Designing an antibody Fv against L-rhamnose mutarotase

The target is a bacterial L-rhamnose mutarotase, an enzyme that interconverts the alpha and beta forms of the sugar. Its sequence is: MKRYCLALDLHDNPELVAQYEHWHKPENFRPEIKQSILEAGITNMEIYRFGTRLFMIMDTDDNFSFERKAAMDAANPQVQDWENFVWQFQKPVPGAKAGEKWTLMDNIFKL

The starting Fv is: VH: QVQLVQSGAEVKKPGASVKVSCKAFGYTFTSYFIHWVRQAPGQGLEWVGWINPGVGVTNYAQKFQGRVTMTRDTSISTAYMELSRLRSDDTAVYYCARQLRGEEPGFIWGQGTMVTVSS VL: DIQMTQSPSSVSASVGDRVTIACRASESIYFSLNWYQQRPGKAPQLLIYAVKLRASGVPSRFSGSGSGTDFTLTINSLQPEDFATYYCQQTLYSPFTFGGGTKLEIK

Modelled complex:
Amino acid sequence: MKRYCLALDLHDNPELVAQYEHWHKPENFRPEIKQSILEAGITNMEIYRFGTRLFMIMDTDDNFSFERKAAMDAANPQVQDWENFVWQFQKPVPGAKAGEKWTLMDNIFKL
Amino acid sequence: QVQLVQSGAEVKKPGASVKVSCKAFGYTFTSYFIHWVRQAPGQGLEWVGWINPGVGVTNYAQKFQGRVTMTRDTSISTAYMELSRLRSDDTAVYYCARQLRGEEPGFIWGQGTMVTVSS
Amino acid sequence: DIQMTQSPSSVSASVGDRVTIACRASESIYFSLNWYQQRPGKAPQLLIYAVKLRASGVPSRFSGSGSGTDFTLTINSLQPEDFATYYCQQTLYSPFTFGGGTKLEIK
């Protein structure tokens, strides 16, 4: 099992923040997106918000790769629709590379 | 300044094909979807489909499935929409539009291309 | 597909009037609705997104409201430049369908 932690921001607009959270409630989350995540080898995904900062914890099986997931997503119109839909709520964190959405964080300490 | 510039007006006969071009300026072409929307004379807007120019994946409205093909050439920042087996009710202005990202998730539109299908 | 129905199809009004335009979705689109303004012979332009948020440069006389299936665009104190056709669009699922339009004409 591998663990990745990623950061992303939301636009500082309470209504857009509320809509982002609405779409991530289990009853409102798109089933085809959940399926695409599981098929990529992601076994658990949690997103936390503090103010306008998001923090994602992503657990994967040993066969997962970001490259493979990117290729699967690029070929899936339903994933493309979803990713483009949520861009209205999201903005890159300061220091993110051009075109980057979720920014991978460094693990700087493990007990 | 973001701009989409489309090819000129076309007159076609029923059964022919038309290919409309949409050249992008002022932004990274591969980073934003291009949508195609048409408007028949005196009528409303009708969504045709989108292309992701970064990867070439497309999504078409069911009405156009099998007749429309959307492509792009990233070396010249240009998207294309081809509509085949034209009929008179395909007469319309065809717009390309870049989807905005961030807080204003709407479109920046090209100037439109009139396609007239008449016998 | 999600069908979008606008009413009225046209309205005549005078400068200074208040106008409301209705848009109804065939199923819940929650808050995923845009409004566009189209002047004769021009491409549409974004006016309102996410039901009620004004696009950059849009005057405060334009306001949007609603949720779920029923939405309204309101134009307070009409100006000469506001005589145009207005379209709603659902932005939740492809195909991203438009309403039939409402033509706002000078009385």

The site is mostly helical, spanning target residues E15 to W23 and A74 to Q88, with loop residues such as H11 and R30. Numbering is sequential along each chain and follows no antibody scheme. All structures and binding outcomes here are computed, with no experiment behind them.

Is the Fv predicted to be a worse binder after heavy-chain R101->K and P105->L and light-chain L92->F?

Prediction: Yes, it binds far worse. Originally, heavy-chain R101 and P105 rest against target W87 and Q88, and light-chain L92 against target W23 and F85. The candidate cannot be placed reliably, so contacts cannot explain the loss.

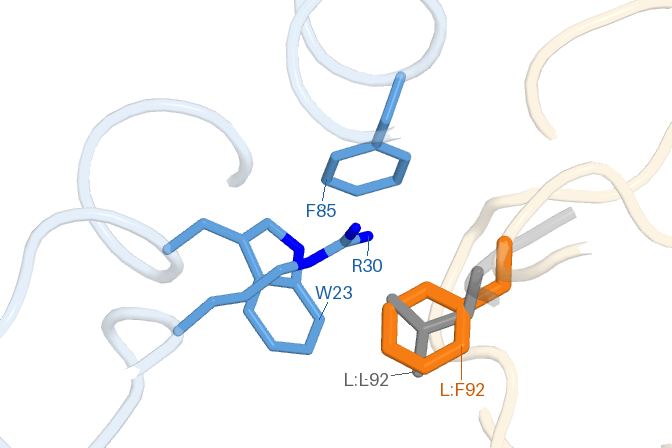
Light-chain L92->F, with the old side chain gray, the new one orange, and target W23, R30 and F85 blue. Each close-up shows one of several predicted models, with close polar atoms joined by dashes; the description keeps to bonds found in a majority of the models.

If we make light-chain S94->N, do we lose predicted affinity?

Prediction: Yes, affinity falls. Serine and asparagine both hydrogen-bond to target D81, so the larger amide may simply fit less comfortably.

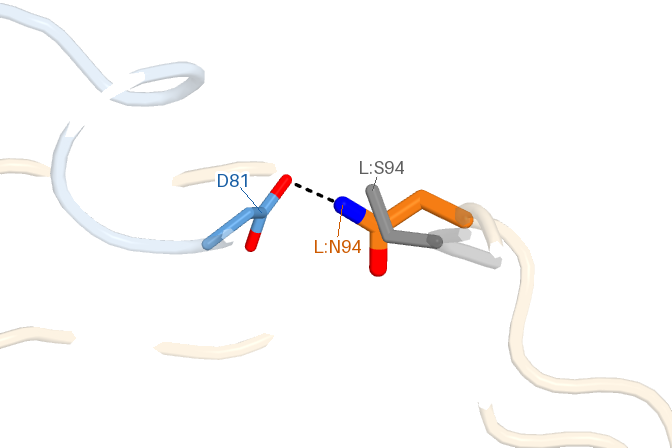
Light-chain S94->N beside target D81.

Are heavy-chain F33->V and light-chain S32->M and S94->G harmful or helpful to the modelled complex?

Prediction: Harmful. Methionine gains packing against target Q19, F85 and F89, and glycine bonds to D81 through its backbone. But valine largely gives up the ring's contact with target Q80 and N84, and heavy-chain W50 and N59 lose their bonds to D81. These losses may outweigh the gains.

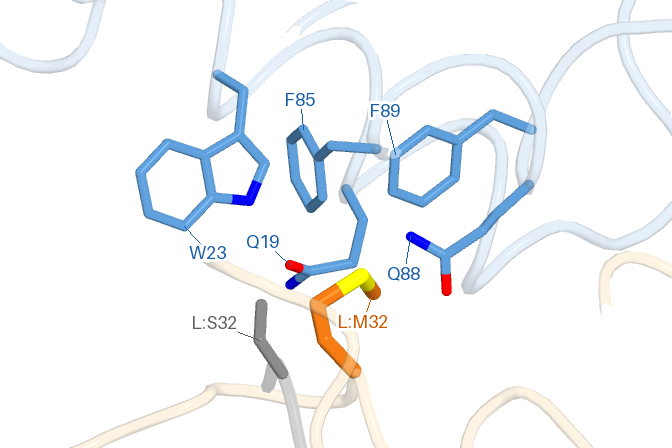
Light-chain S32->M among target Q19, F85 and F89.

Is modelled binding worse than the running best's after heavy-chain P105->G and light-chain Y30->F?

Prediction: No, it is about the same, and neither substitution is kept. Phenylalanine lies against target H22 and W23 as tyrosine does. Glycine gives up proline's contact with target Q88, while heavy-chain G102 gains a backbone bond there, perhaps compensating.

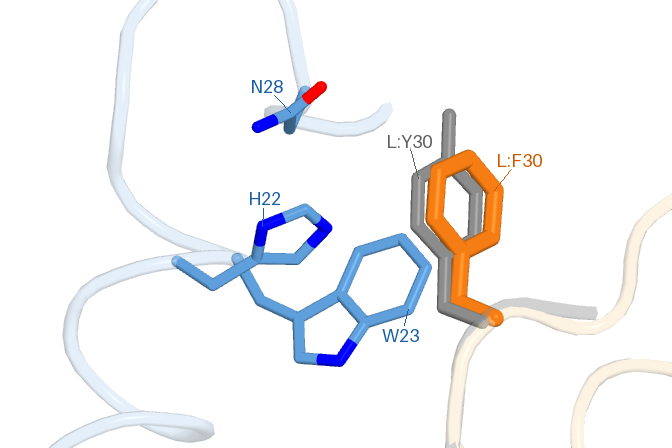
Light-chain Y30->F beside target H22 and W23.

Does light-chain S94->R cost us predicted affinity?

Prediction: Yes, affinity falls. A salt bridge to target D81 replaces serine's hydrogen bond, but heavy-chain W50 and V57 lose contact with target P77. Accommodating the long side chain may disturb neighboring packing.

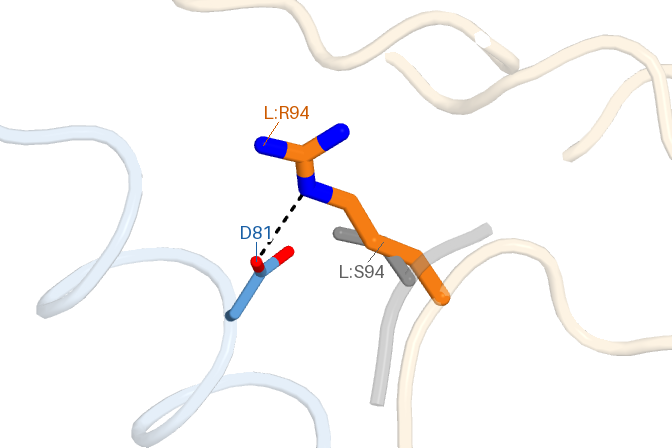
Light-chain S94->R beside target D81.

Do heavy-chain F33->Y and light-chain K52->N harm or help the modelled complex?

Prediction: They harm it. Tyrosine keeps the packing against target N84 and adds hydrogen bonds to Q80, while neutral asparagine loses lysine's salt bridge to target E15. The missing charge pair is a plausible cause, though it is not tested alone.

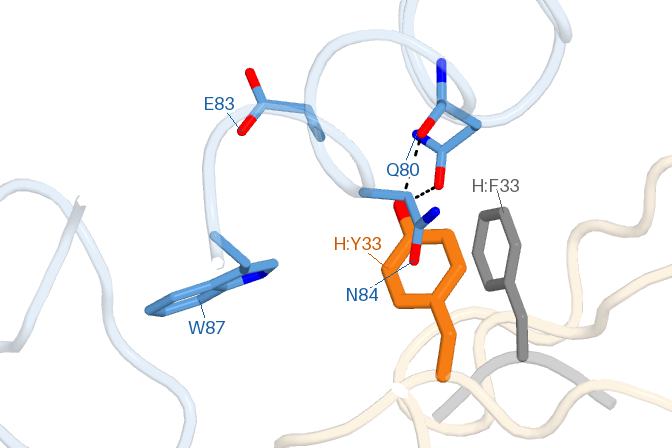
Heavy-chain F33->Y near target Q80 and N84.

Should we expect a worse binder after heavy-chain R101->Y and G102->S and light-chain L92->F?

Prediction: Yes, far worse. Phenylalanine keeps leucine's contacts, and tyrosine still meets target W87. However, heavy-chain position 102 trades its backbone bond with W87 for one to target H11, the Fv shifts, and heavy-chain W50 loses its bond to target D81. No single substitution can be blamed.

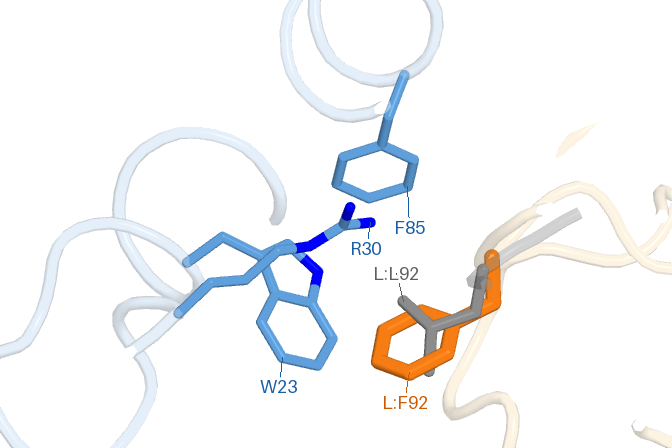
Light-chain L92->F among target W23, R30 and F85.

If we make heavy-chain R101->S and G102->E and light-chain Y93->W, do we lose predicted affinity?

Prediction: Yes, it falls sharply. Tryptophan preserves tyrosine's contact with target R30, but the two heavy-chain positions lose their packing and backbone bond with target W87. Heavy-chain S31 and Y32 reach W87 instead, apparently an inadequate replacement.

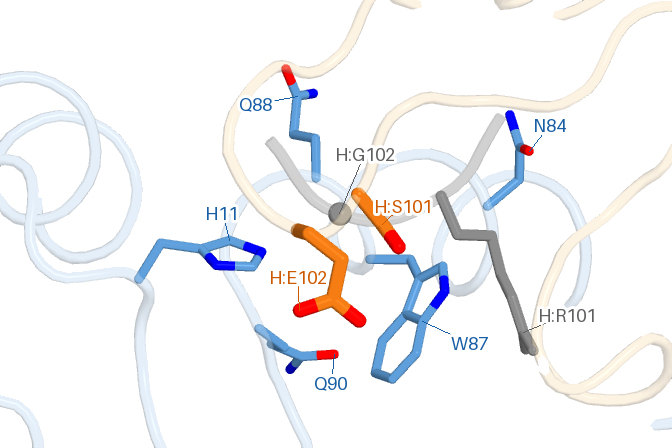
Heavy-chain R101->S and G102->E near target H11, W87 and Q88.

Are heavy-chain E103->Q and light-chain F31->A and S94->R harmful or helpful in the model?

Prediction: Very harmful. The original residues contact target H11, Q19 and D81, respectively. No dependable structure emerges to explain the result, although alanine removes an aromatic ring and this arginine is already unfavorable alone.

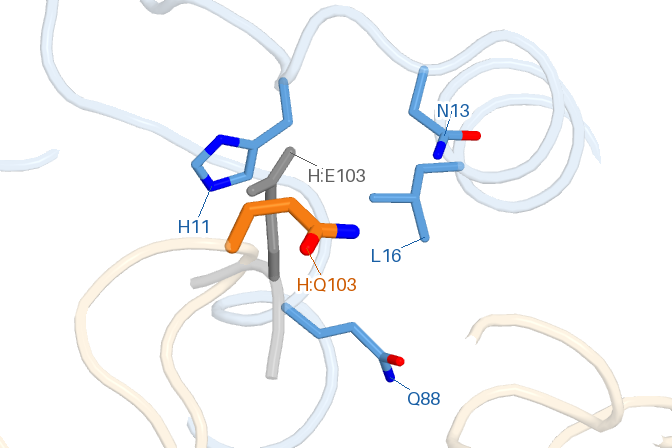
Heavy-chain E103->Q near target H11, N13 and L16.

Is the Fv predicted to bind worse than the running best after light-chain Y30->F alone?

Prediction: No, it binds better, and replaces the starting design as the running best. This CDR-L1 ring keeps target H22 and W23 and now also reaches Q19. Dropping the hydroxyl may let it settle closer to the helix. The earlier neutral pairing suggests that heavy-chain P105->G offsets this benefit.

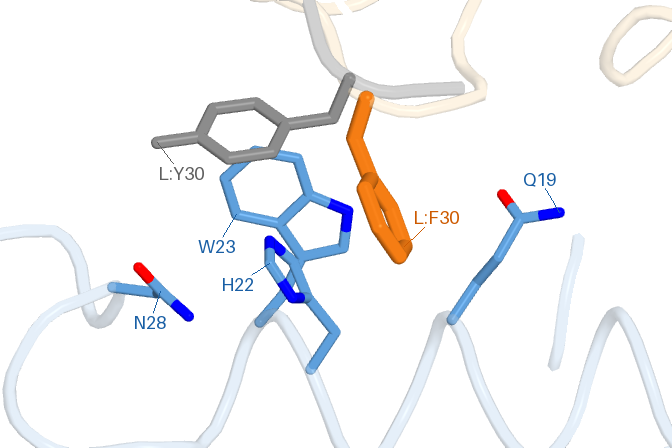
Light-chain Y30->F beside target Q19, H22 and W23.

If we add light-chain S32->N, do we lose computed affinity?

Prediction: Yes, affinity falls. Serine only grazes target W23 and F85, whereas asparagine hydrogen-bonds to Q19 and presses against F85. The added contacts do not explain the decline.

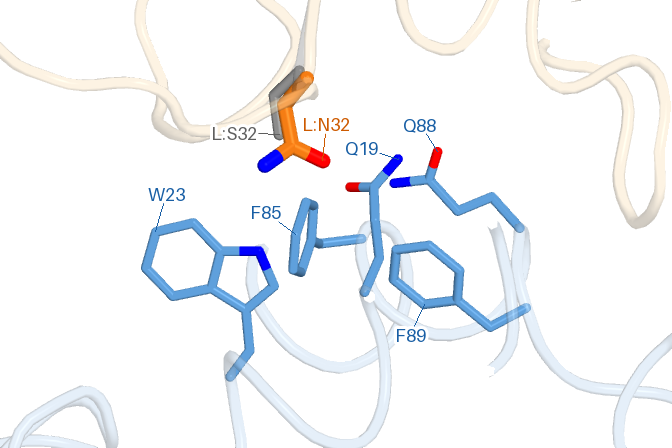
Light-chain S32->N among target Q19, W23 and F85.

Do light-chain A50->V and S94->K harm or help the predicted complex?

Prediction: They harm it greatly. Valine meets target L16 more fully than alanine, and lysine forms a salt bridge with D81. Yet target P77 loses heavy-chain W50 and V57, and target Q19 loses light-chain F30. As with arginine, a long cation here seems to cost packing elsewhere.

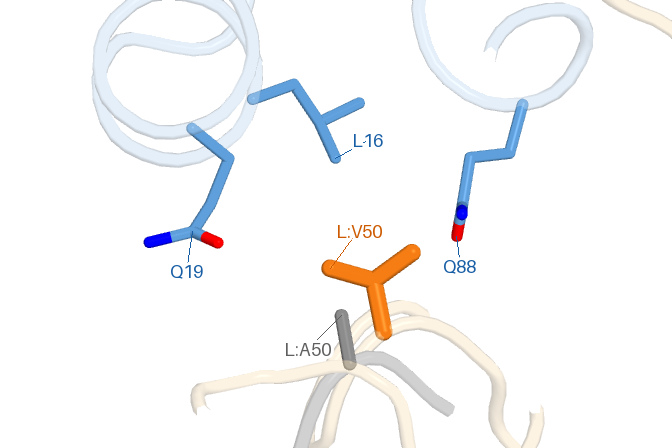
Light-chain A50->V near target L16 and Q19.

Is modelled binding worse after heavy-chain G102->I and light-chain F30->T?

Prediction: Yes, far worse. Isoleucine lies against target H11 and L16, where the running best's glycine makes only glancing contacts. Threonine keeps target H22 and W23 but loses Q19. Either the missing ring or the bulkier CDR-H3 could be responsible.

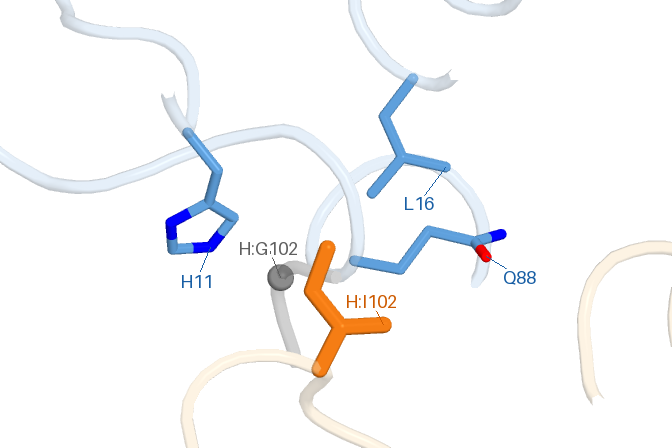
Heavy-chain G102->I near target H11 and L16, with the old binder laid onto the new pose.

If we make heavy-chain S31->D and L100->G, do we lose predicted affinity?

Prediction: No, we gain it, and both carry forward. Neither original residue holds a steady target contact. Afterward, aspartate merely brushes target G99, glycine still makes no lasting contact, and heavy-chain E103 stops packing against target H11. The contacts leave this gain unexplained.

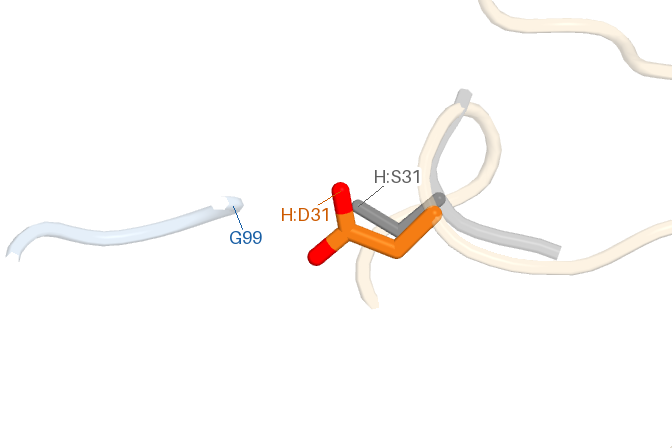
Heavy-chain S31->D near target G99.

Are heavy-chain V57->T and light-chain S94->G and F96->Y harmful or helpful to the modelled complex?

Prediction: Helpful, and all three join the running best. Threonine keeps valine's contact with target Q80, adds P77, and hydrogen-bonds to the A74 backbone. Tyrosine packs against and bonds to target D81, which phenylalanine scarcely reaches. Glycine drops serine's side-chain bond to D81 but keeps the backbone one. It may make room for the tyrosine, though the credit cannot be divided.

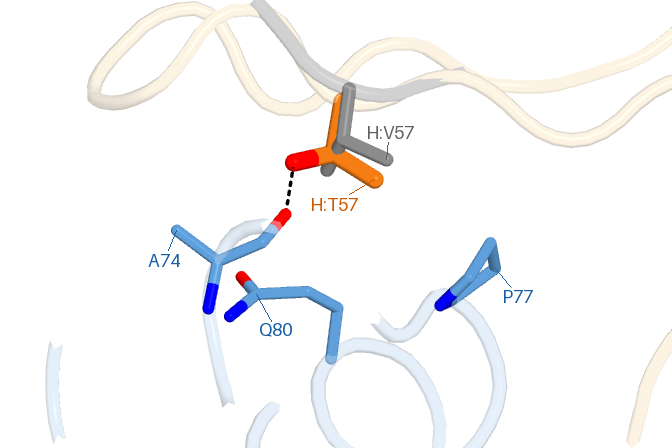
Heavy-chain V57->T beside target A74, P77 and Q80.

Should we expect worse binding than the running best's after heavy-chain R101->Y and light-chain S32->N and Y93->R?

Prediction: Yes, it binds worse. The new tyrosine keeps target W87 and adds N84 and Q88, asparagine again engages target Q19 and F85, and light-chain position 93 stays marginal. Contacts do not account for the loss, but this asparagine is also unfavorable alone.

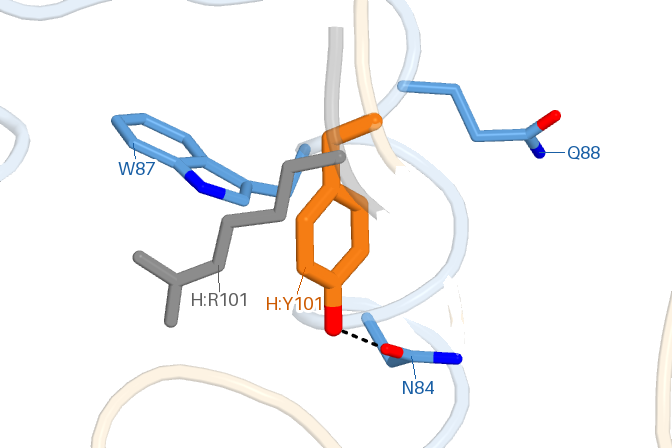
Heavy-chain R101->Y beside target N84, W87 and Q88.

The best design overall carries heavy-chain S31->D, V57->T and L100->G with light-chain Y30->F, S94->G and F96->Y. It is predicted to bind far better than the start, with a confidently modelled interface. Its sequence is: VH: QVQLVQSGAEVKKPGASVKVSCKAFGYTFTDYFIHWVRQAPGQGLEWVGWINPGVGTTNYAQKFQGRVTMTRDTSISTAYMELSRLRSDDTAVYYCARQGRGEEPGFIWGQGTMVTVSS VL: DIQMTQSPSSVSASVGDRVTIACRASESIFFSLNWYQQRPGKAPQLLIYAVKLRASGVPSRFSGSGSGTDFTLTINSLQPEDFATYYCQQTLYGPYTFGGGTKLEIK

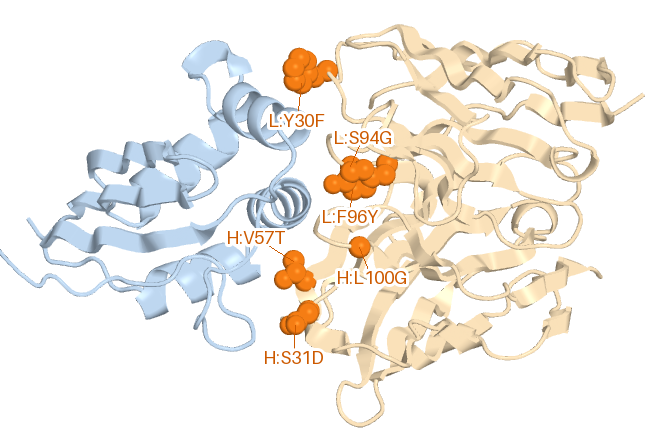
The final complex, with the target pale blue, the binder pale orange and the substituted side chains as orange spheres.

The predictions favor aromatic packing and neutral hydrogen-bond partners along target A74 to N84. Heavy-chain F33, W50 and V55 supply packing, and heavy-chain N52, T57 and Q99 supply polar bonds. Target D81 is held by heavy-chain W50, light-chain Y96 and the backbone of a small light-chain residue 94. Around target Q19, H22, W23 and F85, they favor hydrophobic light-chain F30, F31 and L92. They also support keeping light-chain K52 paired with target E15 and heavy-chain R101 against target W87, and adopting heavy-chain D31 and G100 together.

The predictions disfavor asparagine or long cations at light-chain position 94, and enlarging light-chain S32. Every candidate that alters heavy-chain R101 or G102 also fares worse, though always alongside other substitutions. On this surface, an added bond or contact often fails to improve predicted binding, especially when existing packing is lost with it.